Client: My target is a bacterial YtkA-like domain-containing protein, and my binder is an antibody Fv.

Target sequence: MQVSKHISIIWTFLFLISCNENNTLSPQFEPEITNNTDSFEFQATGVNNVTQTLTYTWENTGTQANINQASIITSGSATLKIEDTNGEVVYQKDLKENGNFSSVFGFSGDWKITVTLSKMSGDINFRVEKSTP

Starting Fv: VH: DVQLQESGPSLVKPSQTLSLTCSVTGDSITSKAWSWIRKFPGNRLEYMGYVTRSGRTYYNPSLKSRISITRDTSKNQYYLDLNSVTTEDTATYYCANGPLRYWGQGTLVTVSA VL: DIVLTQSPATLSVTPGNSVSLSCRASQSVDRGLHWYQQKSHESPRLLIKFASQLESGIPSRFSGSGSGTDFTLSINSVETEDFGMYFCQQSYGYHRTFGGGTKLEIK

Here is the predicted structure of the unmutated complex.
């Protein structure tokens, strides 16, 4: 009983590892996300011709955000949109525009971060942080 | 245009639970935040609490042990439950959106034996 | 809790004159301070958001100023429809609180 359970677990694990490493579907896009209260970070390197919309819920306890964008877009397009807890757009910008920016004022709570990629290749990096006085 | 309408009892006995419904039209209840406010005799306003887009709730600390705000997305409604009421809970109750831009017309709830 | 103290409690004014209403917060609320009007038997109406942003449809005789702890609502040339209660409300952080209100009445 115990030996067959260990063998079954090992076999299943090896099969899943093999499927992940050698499956018929190549990884298309796996961004690195850090999502903490008052601080959100998004990084994706080596993005290759991706069309996708990603949404995240981000807790902001303040009334404004600071955004740092540092991306390299080699083809296609990528946009960042941020909505406050009430669904009002407080920031919208093409991710190719690198620099430090501020949102307009919004209501604290669960903000929505939307990243929209259209046939996009390159590297994406941005950070969204609660503004402090 | 967003419209909000409170409904529920106008009279509640002490120690019972006060339950109110807010019906929302003109917007999806899951895309926004929604609030409950009350106005006491003497024109004092109290912000009771709100539910966020994601369903998290934030309550006035003075009510934290007695208050519950919930949603029913299929009916596009959200609710206030206030447990163990006393005569001090007599007030006009308003539902409102998160920024308090759109308000219901208010419903007077009297707590008495 | 962030306490909002409004003064004066009652303000009597002759129509045509200008007034200022004060709201003071017990700690900084940055620009998360909003102003509401409530007339008898009506629901509150948003006038000013984020200290100084005039809400759509509100007459330009209303304006707001301040940040941090000291805020002012100004009404240039008060009209008869402006009489009623005025409340400040803060939305900084997790907690929302109201001030005690100022009653604006005809002199």

Where do they meet?

Consultant: At a site of strands and loops, including target residues Thr55 to Thr63, Asp84 to Glu88 and Phe105 to Lys112. Antibody residues carry H: or L: for heavy or light, numbered sequentially along each chain; target residues have no prefix. All structures and binding effects here are computed, not measured.

Client: H:Ser54 hydrogen-bonds to Asp110. What is the expected outcome of H:Ser54Ala?

Consultant: Probably unchanged binding, so the starting design remains the baseline. Alanine makes no lasting contact, suggesting that this hydroxyl is dispensable for now.

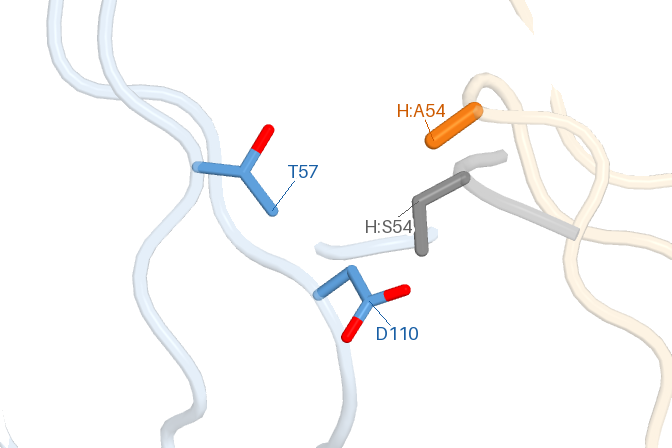
H:Ser54Ala near Thr57 and Asp110, with the old side chain gray, the new one orange and target residues blue. In every panel, a dashed line is a polar contact in that particular model; the text goes by what most predictions agree on, which may be fewer bonds.

Client: L:Asp30 rests against Pro133, and L:His34 against Phe107. What would you expect L:Asp30Leu/L:His34Glu to do to binding?

Consultant: Probably weaken it. The mutant has no reliable pose. A carboxylate may suit Phe107 poorly, but either replacement could be responsible.

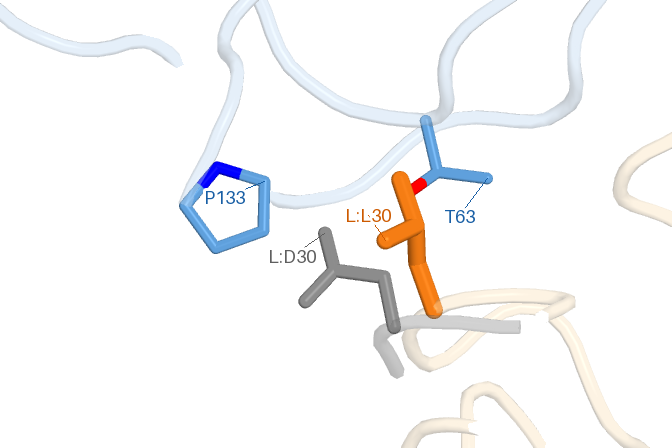
L:Asp30Leu near Thr63 and Pro133.

Client: I only have budget for improvements. H:Gly98 just grazes Asn86; does H:Gly98Arg qualify?

Consultant: It doesn't; predicted binding falls sharply. Again the pose is uncertain. Perhaps CDR-H3 lacks room for arginine or needs glycine's flexibility.

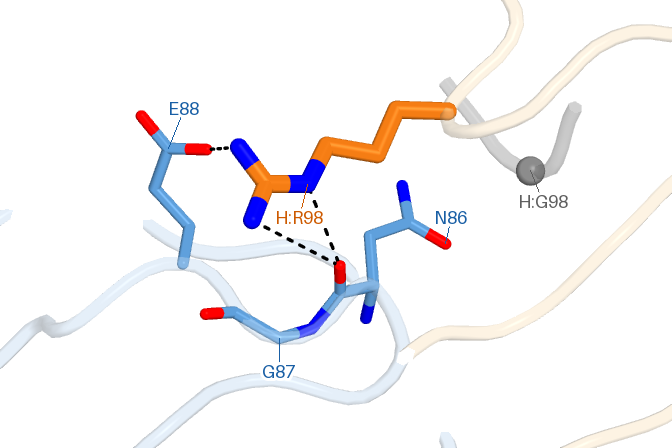
H:Gly98Arg near Asn86, Gly87 and Glu88.

Client: L:Tyr94 lies against Thr61. Any binding penalty from L:Tyr94Trp?

Consultant: None; it's a large predicted bonus, and this becomes the baseline. Tryptophan itself holds no steady contact, so the cause is unclear. The antibody may settle differently: H:Ala33 and H:Arg53 gain backbone hydrogen bonds with Asn86 and Thr85, while light-chain bonds around Thr61 and Ser108 are lost or exchanged.

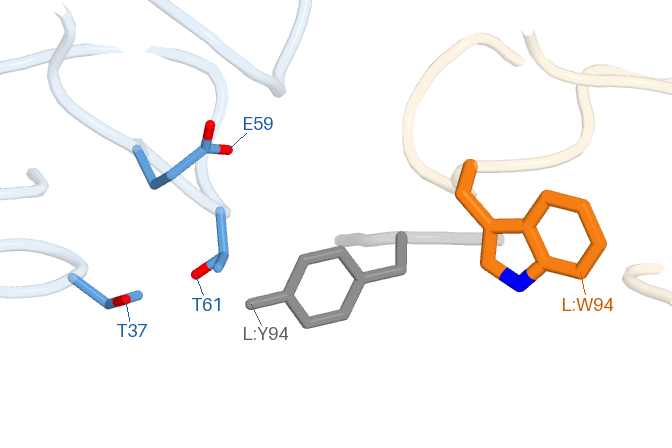
L:Tyr94Trp near Thr37, Glu59 and Thr61.

Client: H:Pro99 sits against Asn86, Glu88 and Phe107, and the L:Tyr92 backbone bonds to Ser108. What outcome do you expect from H:Pro99Ala/L:Tyr92Phe?

Consultant: Probably diminished binding. Phenylalanine keeps the backbone bond, but alanine hardly reaches proline's partners, and H:Arg53 lets go of Thr85. Losing proline's packing and rigidity may matter, though the replacements aren't separated.

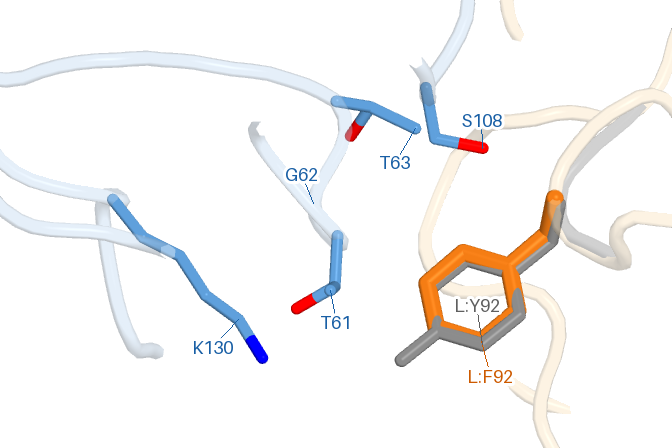
L:Tyr92Phe near Thr61, Gly62, Thr63, Ser108 and Lys130.

Client: L:Phe50 covers Phe105, Gly106 and Phe107. What might L:Phe50Trp do to binding strength?

Consultant: Probably weaken it. Tryptophan keeps those partners and adds Thr63, but L:Asp30 loses its bond to Thr63 and L:His34 leaves Phe107. The larger ring seems to displace its neighbours.

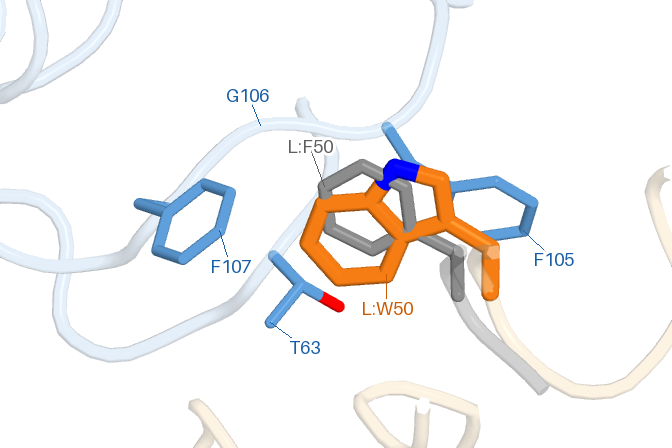
L:Phe50Trp near Thr63, Phe105, Gly106 and Phe107.

Client: In the baseline, L:Asp30 hydrogen-bonds to Thr63. Does L:Asp30Tyr earn a place in my budget?

Consultant: It doesn't; predicted binding goes down. Tyrosine leans on Thr132 instead, and the H:Arg56 salt bridge to Glu59 disappears. A short hydrogen-bond acceptor may fit here better than a greasy side chain.

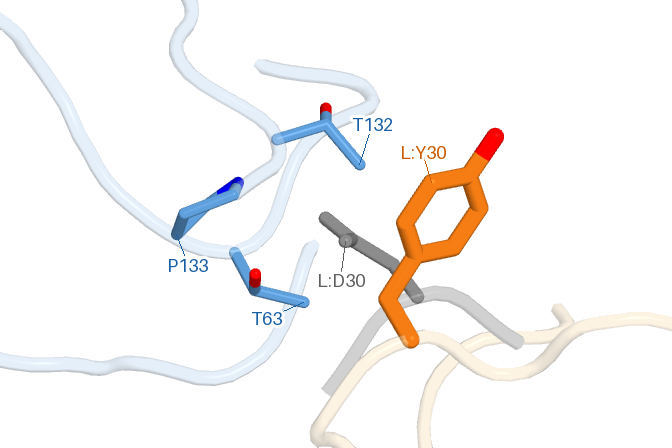
L:Asp30Tyr near Thr63, Thr132 and Pro133.

Client: H:Ala33 nestles against Asn86, with a hydrogen bond between their backbones. Any penalty from H:Ala33Tyr?

Consultant: Yes, a large predicted penalty. Tyrosine meets Thr85 instead, and the backbone pairings with both Asn86 and Thr85 vanish. Its bulk probably prevents close approach to this loop.

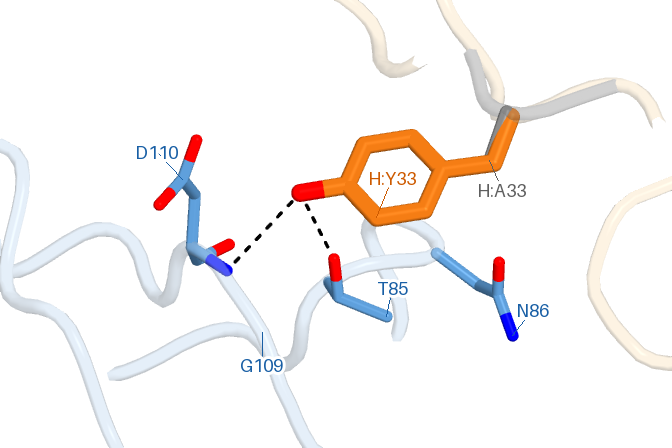
H:Ala33Tyr near Thr85, Asn86, Gly109 and Asp110, with the old binder laid onto the new pose.

Client: H:Arg53 touches Thr85, Gly87 and Lys112, and hydrogen-bonds to Thr57 and the backbones of Thr85 and Asp110. What is the expected outcome of H:Arg53Trp?

Consultant: Probably improved binding, making this the baseline. Tryptophan retains the bonds to those backbones and spreads across Thr57, Thr85, Asp110, Trp111 and Lys112. Its broad ring likely covers the strands better, without putting a positive charge beside Lys112.

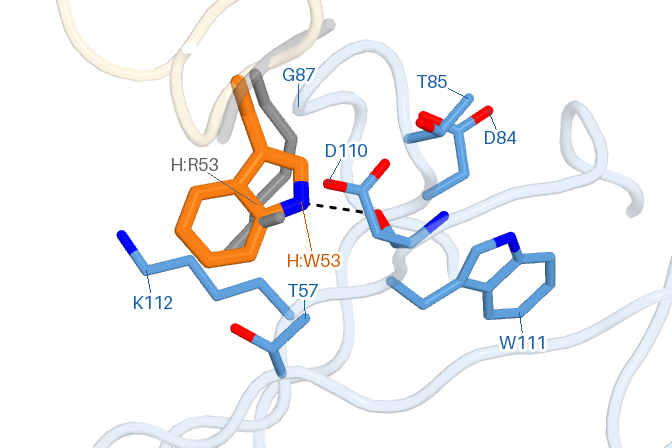
H:Arg53Trp near Thr57, Asp84, Thr85, Gly87, Asp110, Trp111 and Lys112.

Client: H:Thr52 touches and hydrogen-bonds to Asp110, which H:Arg56 now only brushes. What would H:Thr52Ser/H:Arg56Thr do to binding, if anything?

Consultant: Probably strengthen it, so both replacements join the baseline. Both new hydroxyls bond to Asp110, and H:Tyr50 gains bonds to Thr85 and the Ser108 backbone, although H:Lys32 releases Gly87 and Glu88. Compact donors seem to suit the carboxylate, but neither replacement can take sole credit.

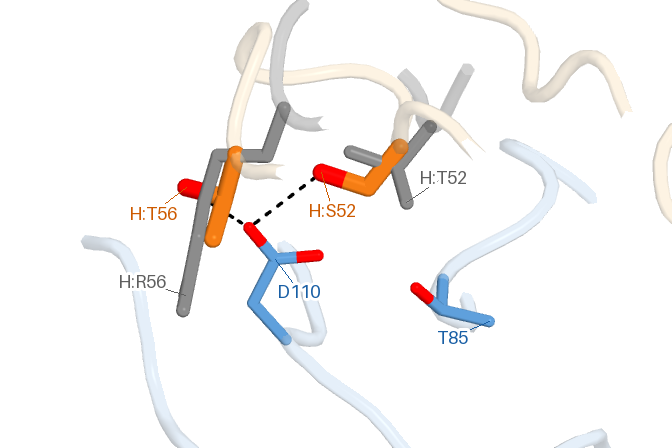
H:Thr52Ser/H:Arg56Thr near Thr85 and Asp110.

Client: H:Ser54 still bonds to Asp110. Does H:Ser54Thr qualify as an improvement?

Consultant: It doesn't; predicted binding drops. Threonine keeps the bond, but H:Thr56 loses its own, and H:Tyr58 trades Glu59 for a bond to Asp110. Since alanine was tolerated earlier, small size may matter more here than the hydroxyl.

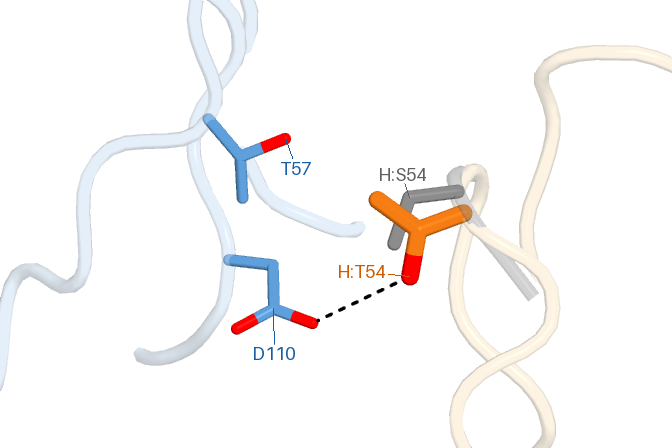
H:Ser54Thr near Thr57 and Asp110.

Client: L:His34 sits against Phe107. Is there a penalty for L:His34Trp?

Consultant: Yes, a heavy one is predicted. Tryptophan still meets Phe107, but the L:Ser91 backbone loses its bonds to Ser108. The bigger ring may push the neighbouring CDR-L3 out of position.

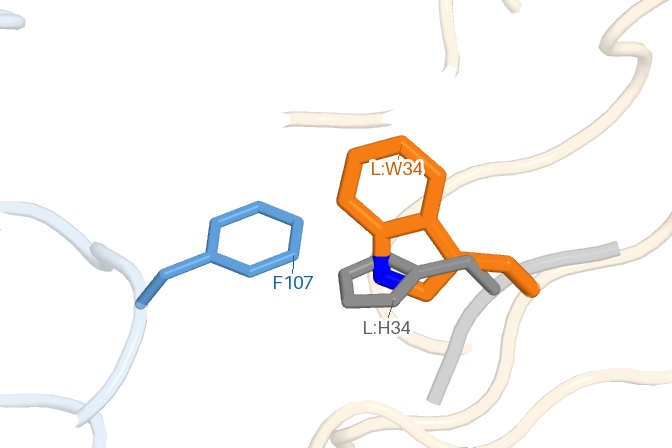
L:His34Trp near Phe107.

Client: H:Ser31 skims Asn86 and Gly87, while L:Phe50 lies over Phe105 to Phe107. What do you expect from H:Ser31Glu/L:Phe50Leu?

Consultant: Probably greatly diminished binding. Glutamate forms a salt bridge with Lys112 and leucine keeps phenylalanine's partners, yet H:Tyr58 loses packing on Glu59 and Gly109, and L:Gly93 its backbone bond with Thr61. Leucine may fit this aromatic patch poorly, but glutamate could equally shift the pose.

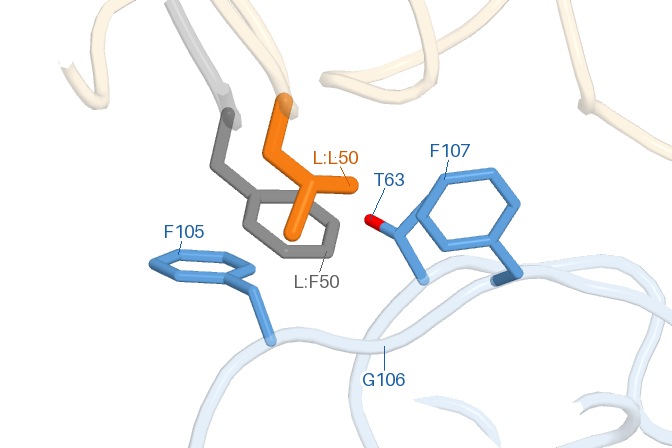
L:Phe50Leu near Thr63, Phe105, Gly106 and Phe107.

Client: H:Ser54 bonds to Asp110, and L:Arg31 leans on Phe105. How would H:Ser54Arg/L:Arg31Lys affect binding?

Consultant: Probably weaken it. Lysine stays on Phe105, and the new arginine bonds to Thr57 and forms a salt bridge with Asp110. However, H:Tyr50, H:Thr56 and H:Tyr58 lose bonds to Ser108, Asp110 and Glu59, respectively. That fits crowding at H:54, though lysine may contribute.

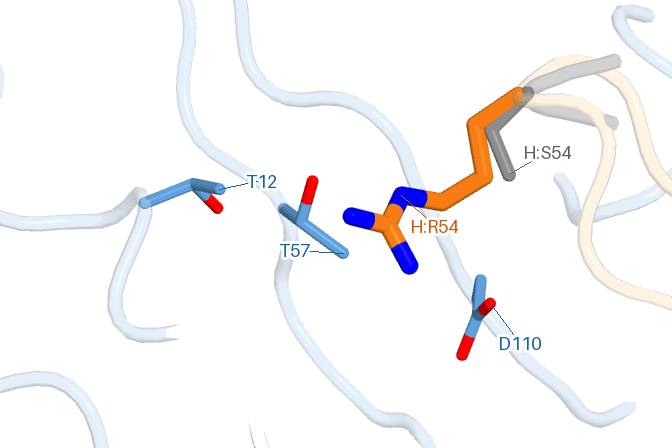
H:Ser54Arg near Thr12, Thr57 and Asp110, with the old binder laid onto the new pose.

Client: H:Tyr50 hydrogen-bonds to Thr85 and the Ser108 backbone. L:Ser91 touches Phe107 and binds Ser108 through its backbone. Is H:Tyr50Phe/L:Ser91Arg worth my budget?

Consultant: No; predicted binding goes down. Phenylalanine still touches Thr85 but cannot make tyrosine's hydrogen bonds. Arginine stays against Phe107 but loses the backbone-to-backbone bond with Ser108. Either loss could outweigh a new salt bridge between H:Arg101 and Glu88.

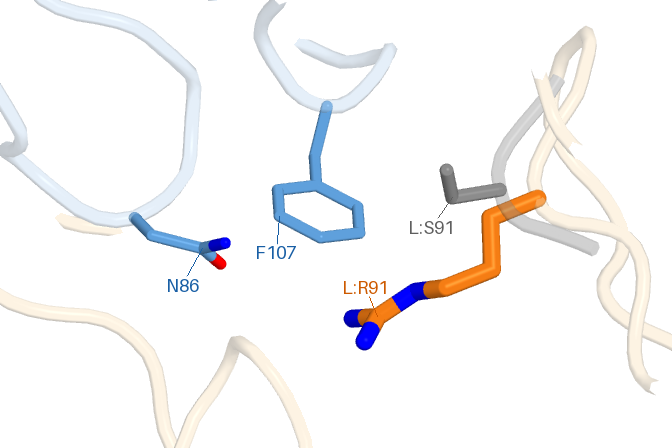
L:Ser91Arg near Asn86 and Phe107.

Client: Which design comes out best overall?

Consultant: The one carrying H:Thr52Ser/H:Arg53Trp/H:Arg56Thr/L:Tyr94Trp. It is predicted to bind far better than the start, with a confidently modelled interface in which L:Trp94 now rests on Thr37, Glu59 and Thr61.

Final Fv: VH: DVQLQESGPSLVKPSQTLSLTCSVTGDSITSKAWSWIRKFPGNRLEYMGYVSWSGTTYYNPSLKSRISITRDTSKNQYYLDLNSVTTEDTATYYCANGPLRYWGQGTLVTVSA VL: DIVLTQSPATLSVTPGNSVSLSCRASQSVDRGLHWYQQKSHESPRLLIKFASQLESGIPSRFSGSGSGTDFTLSINSVETEDFGMYFCQQSYGWHRTFGGGTKLEIK

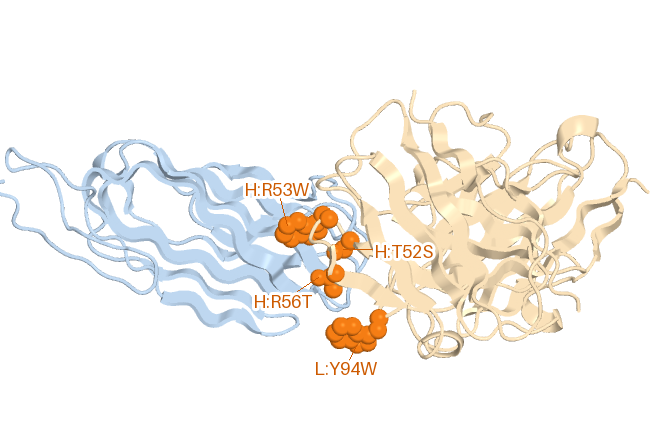
The final complex, with the target pale blue, the binder pale orange and side chains that differ from the start as orange spheres.

Client: So what does this target want from a binder?

Consultant: The predictions favor compact hydroxyl side chains around Asp110, at H:52, H:54 and H:56, with tryptophan at H:53 covering the adjacent strands. H:Tyr50 and H:Tyr58 extend that network to Thr85, Ser108 and Glu59. Near Asn86, they favor keeping H:Ala33, H:Gly98 and H:Pro99.

On the light chain, they favor tryptophan at L:94, the moderately sized rings of L:Phe50 and L:His34 against the Phe105 to Phe107 patch, L:Asp30 beside Thr63, and a CDR-L3 backbone able to reach Thr61 and Ser108.

They argue against extra bulk at H:33, H:54, H:98, L:30, L:34 and L:50, and against trading existing hydrogen bonds for salt bridges: mutants that gained one while disturbing the surrounding contacts were predicted to bind less well.